# Designing an antibody Fv against Lutibacter dodecin

Target, dodecin from Lutibacter: MAVMKVIEVMASSTISWEEATKNAVEHASKSVKHIKSAFVQSQSVVVNDNEISEFRVNVKITFEVE

Starting Fv, with each chain numbered sequentially: VH: EVQLVQSGGGLVQPGRSLRLSCTASGFTSNNGKTSWVRQAPGKGLEWVGFILSKSLGGTTEYAASVKGRFTISRDDSKSIAYLQMNSLKTEDTAVYYCTRPQSLNEYWGQGTLVTVSS VL: DVVMTQSPLSLPVTPGEPASISCRSSQSLTESEDIVLLDWYLQKPGQSPQLLIYLGDYRESGVPDRFSGSGSGTDFTLKISRVEAEDVGVYYCMQDLIDDPTTFGPGTKVDIK

Computed backbone of the complex, before any changes:
Amino acid sequence: MAVMKVIEVMASSTISWEEATKNAVEHASKSVKHIKSAFVQSQSVVVNDNEISEFRVNVKITFEVE
Amino acid sequence: EVQLVQSGGGLVQPGRSLRLSCTASGFTSNNGKTSWVRQAPGKGLEWVGFILSKSLGGTTEYAASVKGRFTISRDDSKSIAYLQMNSLKTEDTAVYYCTRPQSLNEYWGQGTLVTVSS
Amino acid sequence: DVVMTQSPLSLPVTPGEPASISCRSSQSLTESEDIVLLDWYLQKPGQSPQLLIYLGDYRESGVPDRFSGSGSGTDFTLKISRVEAEDVGVYYCMQDLIDDPTTFGPGTKVDIK
């Protein structure tokens, strides 16, 4: 029987939301083991001078604790 | 059996280089973080740095005391992680451990002594 | 860097009696809602460190239930309900905050009286 917990991570990329999502999982992987899934709760962008400068994600990362 | 086997220690003079190896066997994948931790004789544990798996971006991070001198790398085809230690100082004298998770368990190597002395 | 302290630094114990080790951090180790990024390790004489407790209060596989962790924020405790001879060694707390380099406490040496 597995017990799961969820941590919420915000991450960004200058390239894409896909890269931002990879960054979120990578960031969390420093400190939590056994990540099982990542749910992209939202996607947004930062706009400067009418150009996208940043892709942002808010990700709920589920990981096993027992 | 799941284990980490370390090699590469020894006695070197200050300013020289040494490479430590940490070979994983019995692991089901190369995913996950590999970390290096050291312990000076008679002292406590000190984190040295880590490398994430290639699927997690291969990101490395280092303690301030070794940043710029030490490099962590990995060869996933051989299931080996390396600690390249350059510009060694006497304060780098320690037993070096590698550590890595599999599932909910954490595995540690047997430790490799590095002595930096004139 | 996050500074970790432990008390006592030396803890003589009598087998069969309880023992308690305190760990403090210079900043909160509670992340998001209730995730505590604090681990406990034991290094027995002549051995590599071994993980005992992770995320504040979860026991690593194979660790006896006489070991328990508690605490939140900046104040944490490892308890051994009934010390056995095999529990001799140095106990370390470790913080593993996402945005900070990993740091260990100075260690608590547990010895039989």

All structures and outcomes here are computed predictions, and none has been tested experimentally.

## Mutant 1

Is binding stronger or weaker with light Y58I?

Prediction: Neither; about equal. Isoleucine keeps the tyrosine's packing on target V65 and E66 but loses target K5, so the ring seems dispensable here. The starting design remains the current lead.

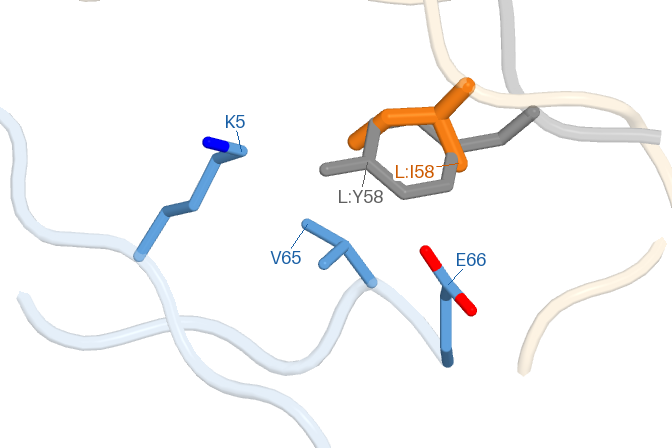
Light Y58I beside target K5, V65 and E66, with the old side chain gray, the new one orange and target residues blue. Only one of the repeated predictions is pictured each time, with dashes for its possible hydrogen bonds; the discussion ignores those that don't recur across predictions.

## Mutant 2

If we introduce light I35W, D96S and L97D, should we expect improvement?

Prediction: No, expect a decline. In the current lead, light I35 packs against target K5, I7 and F63, while light D96 and L97 make backbone hydrogen bonds to target S31. The mutant cannot be placed reliably, leaving the cause open.

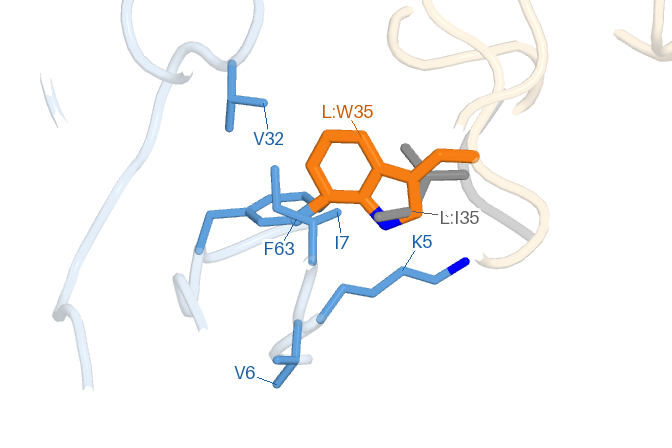
Light I35W with target K5, I7 and F63.

## Mutant 3

Do heavy K33Q with light I35W and L37H make a better binder?

Prediction: No, a worse one. Heavy K33 normally hydrogen-bonds to the backbone of target K30, and light L37 rests on target S31. Again the binding orientation is uncertain. Tryptophan at light 35 may be too bulky, but it is never tested alone.

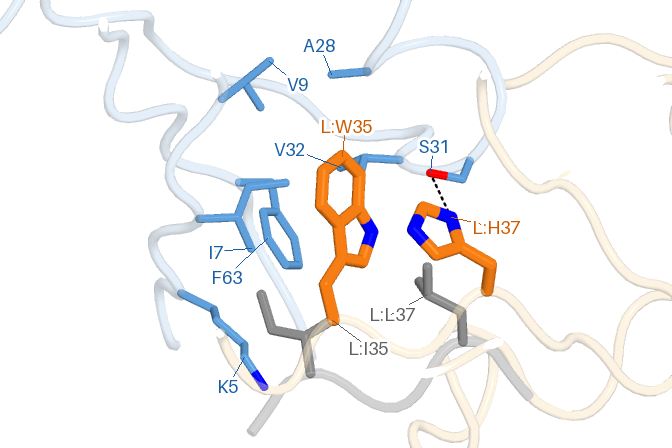
Light I35W and L37H with target I7, S31 and F63.

## Mutant 4

Are light D34L, I35V and D96E worth keeping for binding?

Prediction: Not especially; binding barely changes. Light V35 touches the same target residues as isoleucine, and light L34 gains a backbone hydrogen bond to target K5. Light E96 still bonds to target S31 but stops packing against it. The current lead stays.

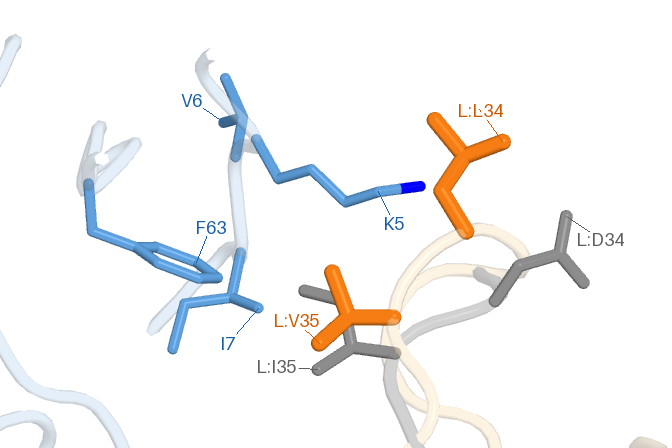
Light I35V and D34L with target K5, I7 and F63.

## Mutant 5

Does light T102Q improve recognition of the target?

Prediction: No; recognition is essentially unaffected. Neither side chain makes lasting contact with the target, which probably explains why. The mutation is not kept.

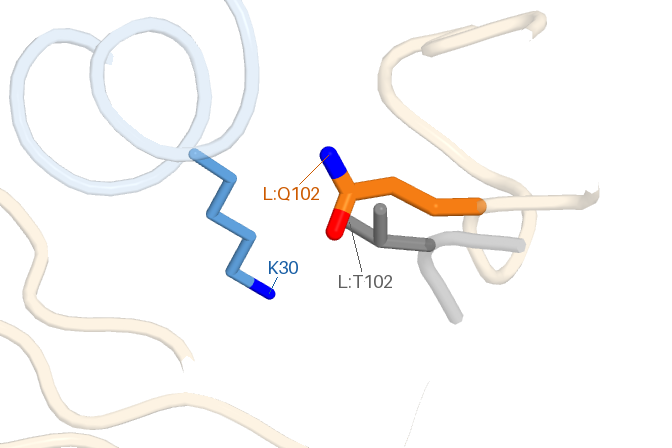
Light T102Q with target K30.

## Mutant 6

Is binding stronger or weaker with heavy L52N plus light S32D and Y54F?

Prediction: Weaker. In the current lead, heavy L52 packs on target E26, light S32 grazes target I7 and E8, and light Y54 hydrogen-bonds to the backbone of target V65. Phenylalanine lacks tyrosine's hydroxyl, and aspartate might repel target E8, but no dependable model of the complex emerges to check either idea.

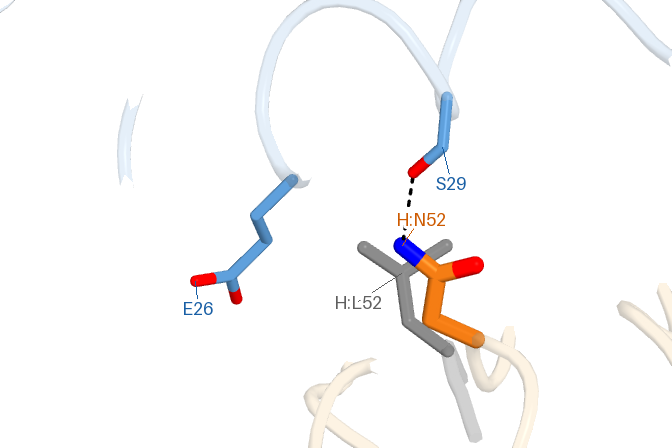
Heavy L52N with target E26 and S29.

## Mutant 7

If we introduce heavy P101D, should we expect improvement?

Prediction: Yes, improvement is expected. Proline only packs against target K33, whereas aspartate also forms a salt bridge with it, a likely source of the gain. Elsewhere, light D34 pairs with target K5 and light S32 settles against target I7. This mutant becomes the current lead.

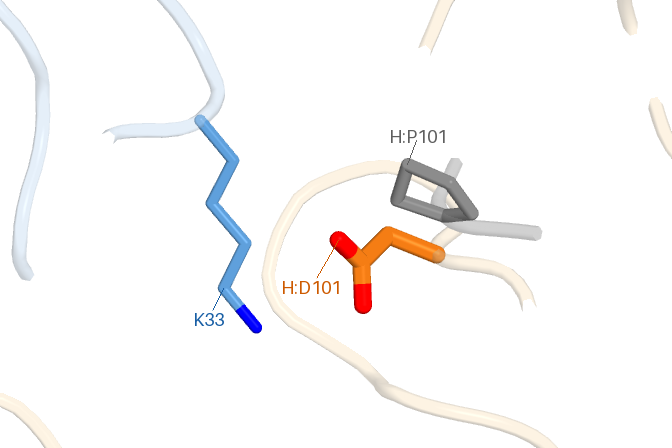
Heavy P101D with target K33.

## Mutant 8

Do heavy G57S and D101F make a better binder?

Prediction: No, a worse one. Phenylalanine packs on target K33 but cannot form the salt bridge, again suggesting that charge matters here. Heavy S57 also loses glycine's faint contact with target E26, and light E31 and S32 leave target I7.

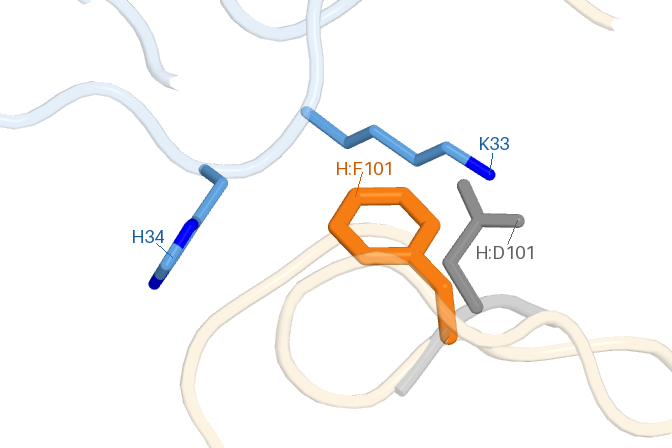
Heavy D101F with target K33 and H34.

## Mutant 9

Are heavy L104I with light I98L and D100Q worth keeping for binding?

Prediction: Yes, binding improves. Heavy I104 still covers target E64, V65 and E66, though the backbone bond to target K33 goes. Light L98 stays against target I7 and H27, trading a backbone bond to target S31 for packing. Light Q100 preserves the backbone bond to target K30. Better shape fit is plausible, but the contacts don't single out a cause. All three enter the current lead.

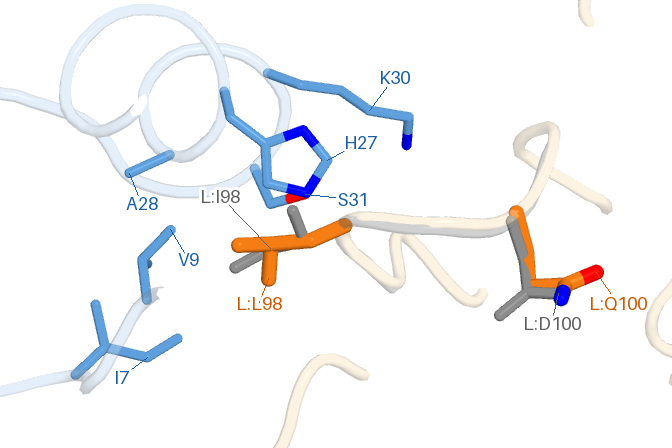
Light I98L and D100Q with target I7, H27, K30 and S31.

## Mutant 10

Do light D34S and D96W improve recognition of the target?

Prediction: No, recognition worsens sharply. Two salt bridges disappear, from light 34 to target K5 and from light 96 to target K30. Tryptophan reaches target V32, but its bulk may disturb the loop, since light L97 and Q100 lose their backbone bonds to target K30.

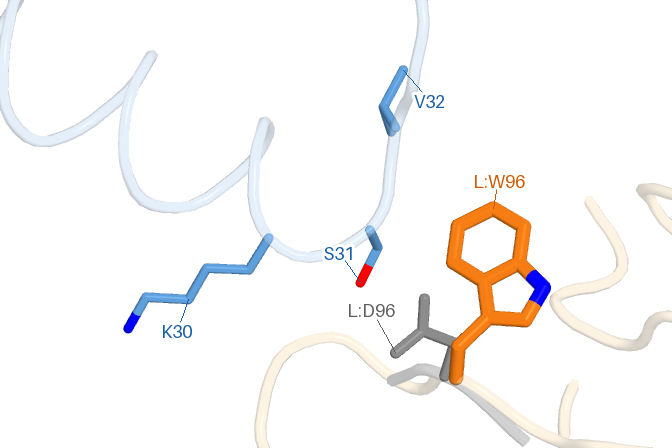
Light D96W with target K30, S31 and V32.

## Mutant 11

Is binding stronger or weaker with light S32Y?

Prediction: Weaker. Tyrosine spreads across target I7, E8 and V9 but gives up serine's hydrogen bond to the backbone of target E8. Light E31 also loses target I7. A small polar side chain appears to suit this strand better than a large ring.

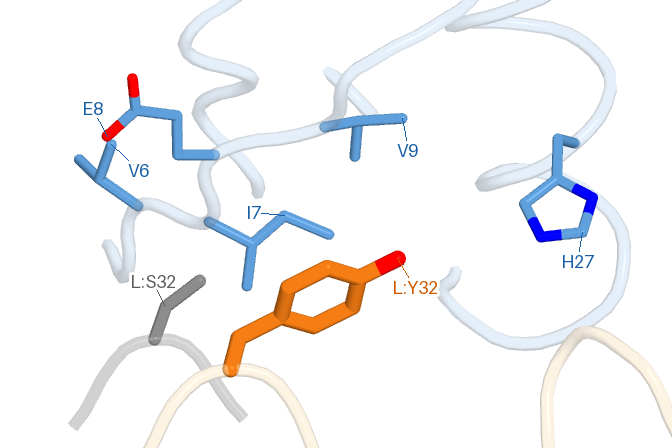
Light S32Y with target I7, E8 and V9.

## Mutant 12

If we introduce heavy S103G and I104D with light L98I, should we expect improvement?

Prediction: No, expect a steep decline. Heavy D104 loses the packing on target E64 and V65 and brings negative charge close to target E66, making it the chief suspect. Heavy G103 still bonds to target H34 but no longer packs on it. Light I98 restores a residue that earlier leads tolerate.

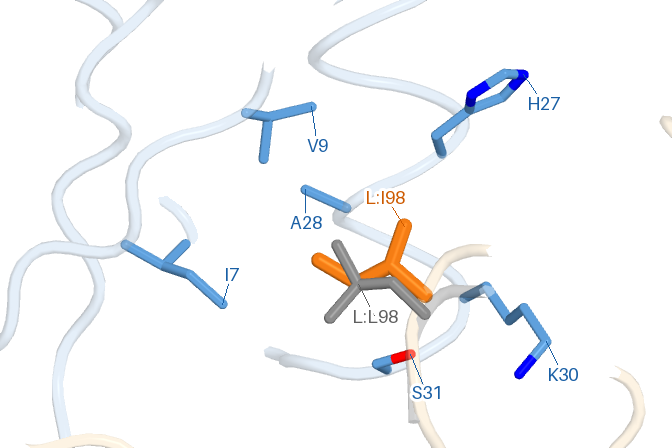
Light L98I with target I7, H27, A28 and S31.

## Mutant 13

Do heavy N105T and light L98N make a better binder?

Prediction: No, a much worse one. Light N98 hydrogen-bonds to target S31 but loses leucine's packing on target I7, as do light E31 and S32. A polar amide probably suits this hydrophobic spot poorly. Heavy T105 loses only a marginal contact with target K33, though it may contribute.

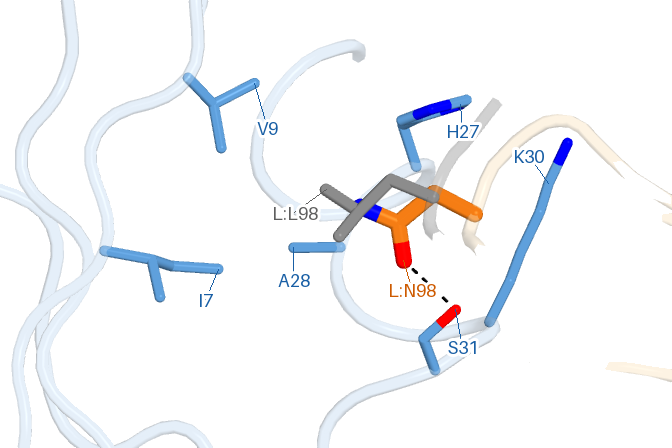
Light L98N with target I7, H27 and S31.

## Mutant 14

Are heavy F50E and L56V with light D96T worth keeping for binding?

Prediction: No, binding declines. Heavy E50 hardly reaches target K30, where phenylalanine packs, so an opposite charge nearby is apparently not enough. Light T96 loses both the salt bridge to target K30 and the packing on target S31. Heavy V56 retains contact with target E26.

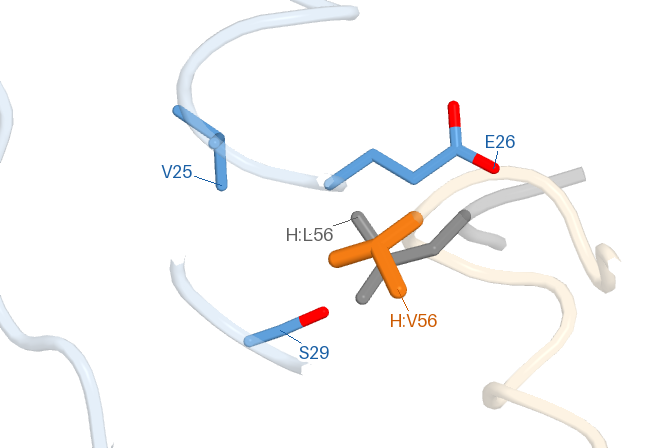
Heavy L56V with target V25, E26 and S29.

## Mutant 15

Do light Y54K and D96N improve recognition of the target?

Prediction: Yes, recognition improves. Light K54, a framework residue, reproduces tyrosine's packing and hydrogen bond at target V65. Light N96 gives up the salt bridge to target K30 but keeps its contacts with target S31 and adds a hydrogen bond to that residue's backbone, something an amide can donate and a carboxylate cannot. Either mutation may carry the gain, and both are kept.

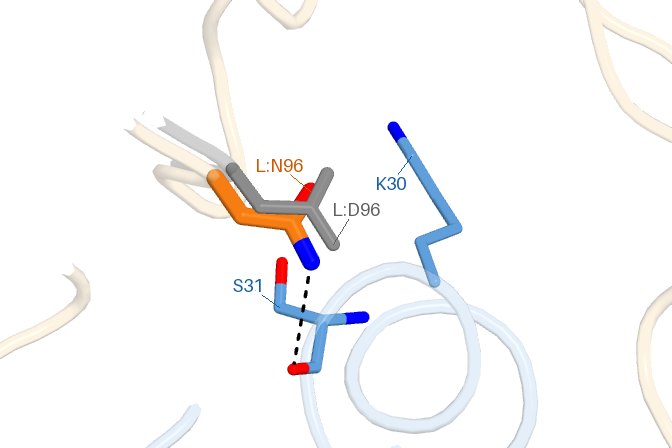
Light D96N with target K30 and S31.

## What this target wants

Mutant 15 is the best design overall, carrying heavy P101D and L104I with light Y54K, D96N, I98L and D100Q. It is predicted to bind far better than the starting design, with moderate confidence in the modelled interface.

Final sequence: VH: EVQLVQSGGGLVQPGRSLRLSCTASGFTSNNGKTSWVRQAPGKGLEWVGFILSKSLGGTTEYAASVKGRFTISRDDSKSIAYLQMNSLKTEDTAVYYCTRDQSINEYWGQGTLVTVSS VL: DVVMTQSPLSLPVTPGEPASISCRSSQSLTESEDIVLLDWYLQKPGQSPQLLIKLGDYRESGVPDRFSGSGSGTDFTLKISRVEAEDVGVYYCMQNLLDQPTTFGPGTKVDIK

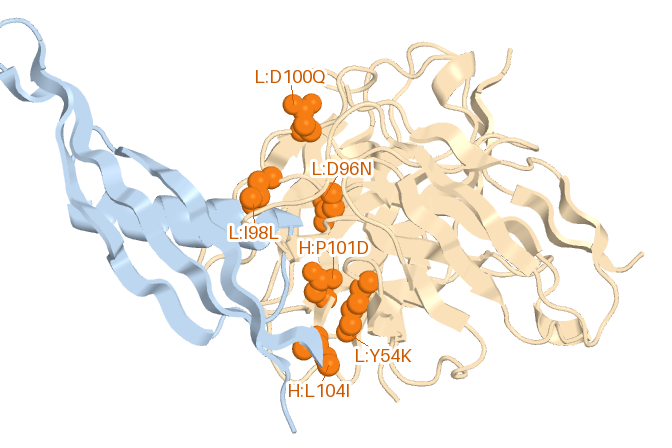
The final complex, with the target pale blue, the binder pale orange and mutated side chains as orange spheres.

The predictions favor an acid at heavy 101 facing target K33, the only improvement traced to a single mutation, and a small hydrogen-bonding residue at light 32 beside target E8.

With less certainty, they favor aliphatic side chains at light 98, against target I7 and H27, and at heavy 104, across target E64 to E66. Light 96 appears to suit a compact amide that bonds to target S31, and light 54 a long hydrogen-bond donor reaching target V65. The best model also retains heavy F50 on target K30 and light D34 paired with target K5.

The predictions argue against large rings at light 32, 35 and 96, polar replacements at light 98 or heavy 50, and negative charge at heavy 104. Of these, only the ring at light 32 is tested alone.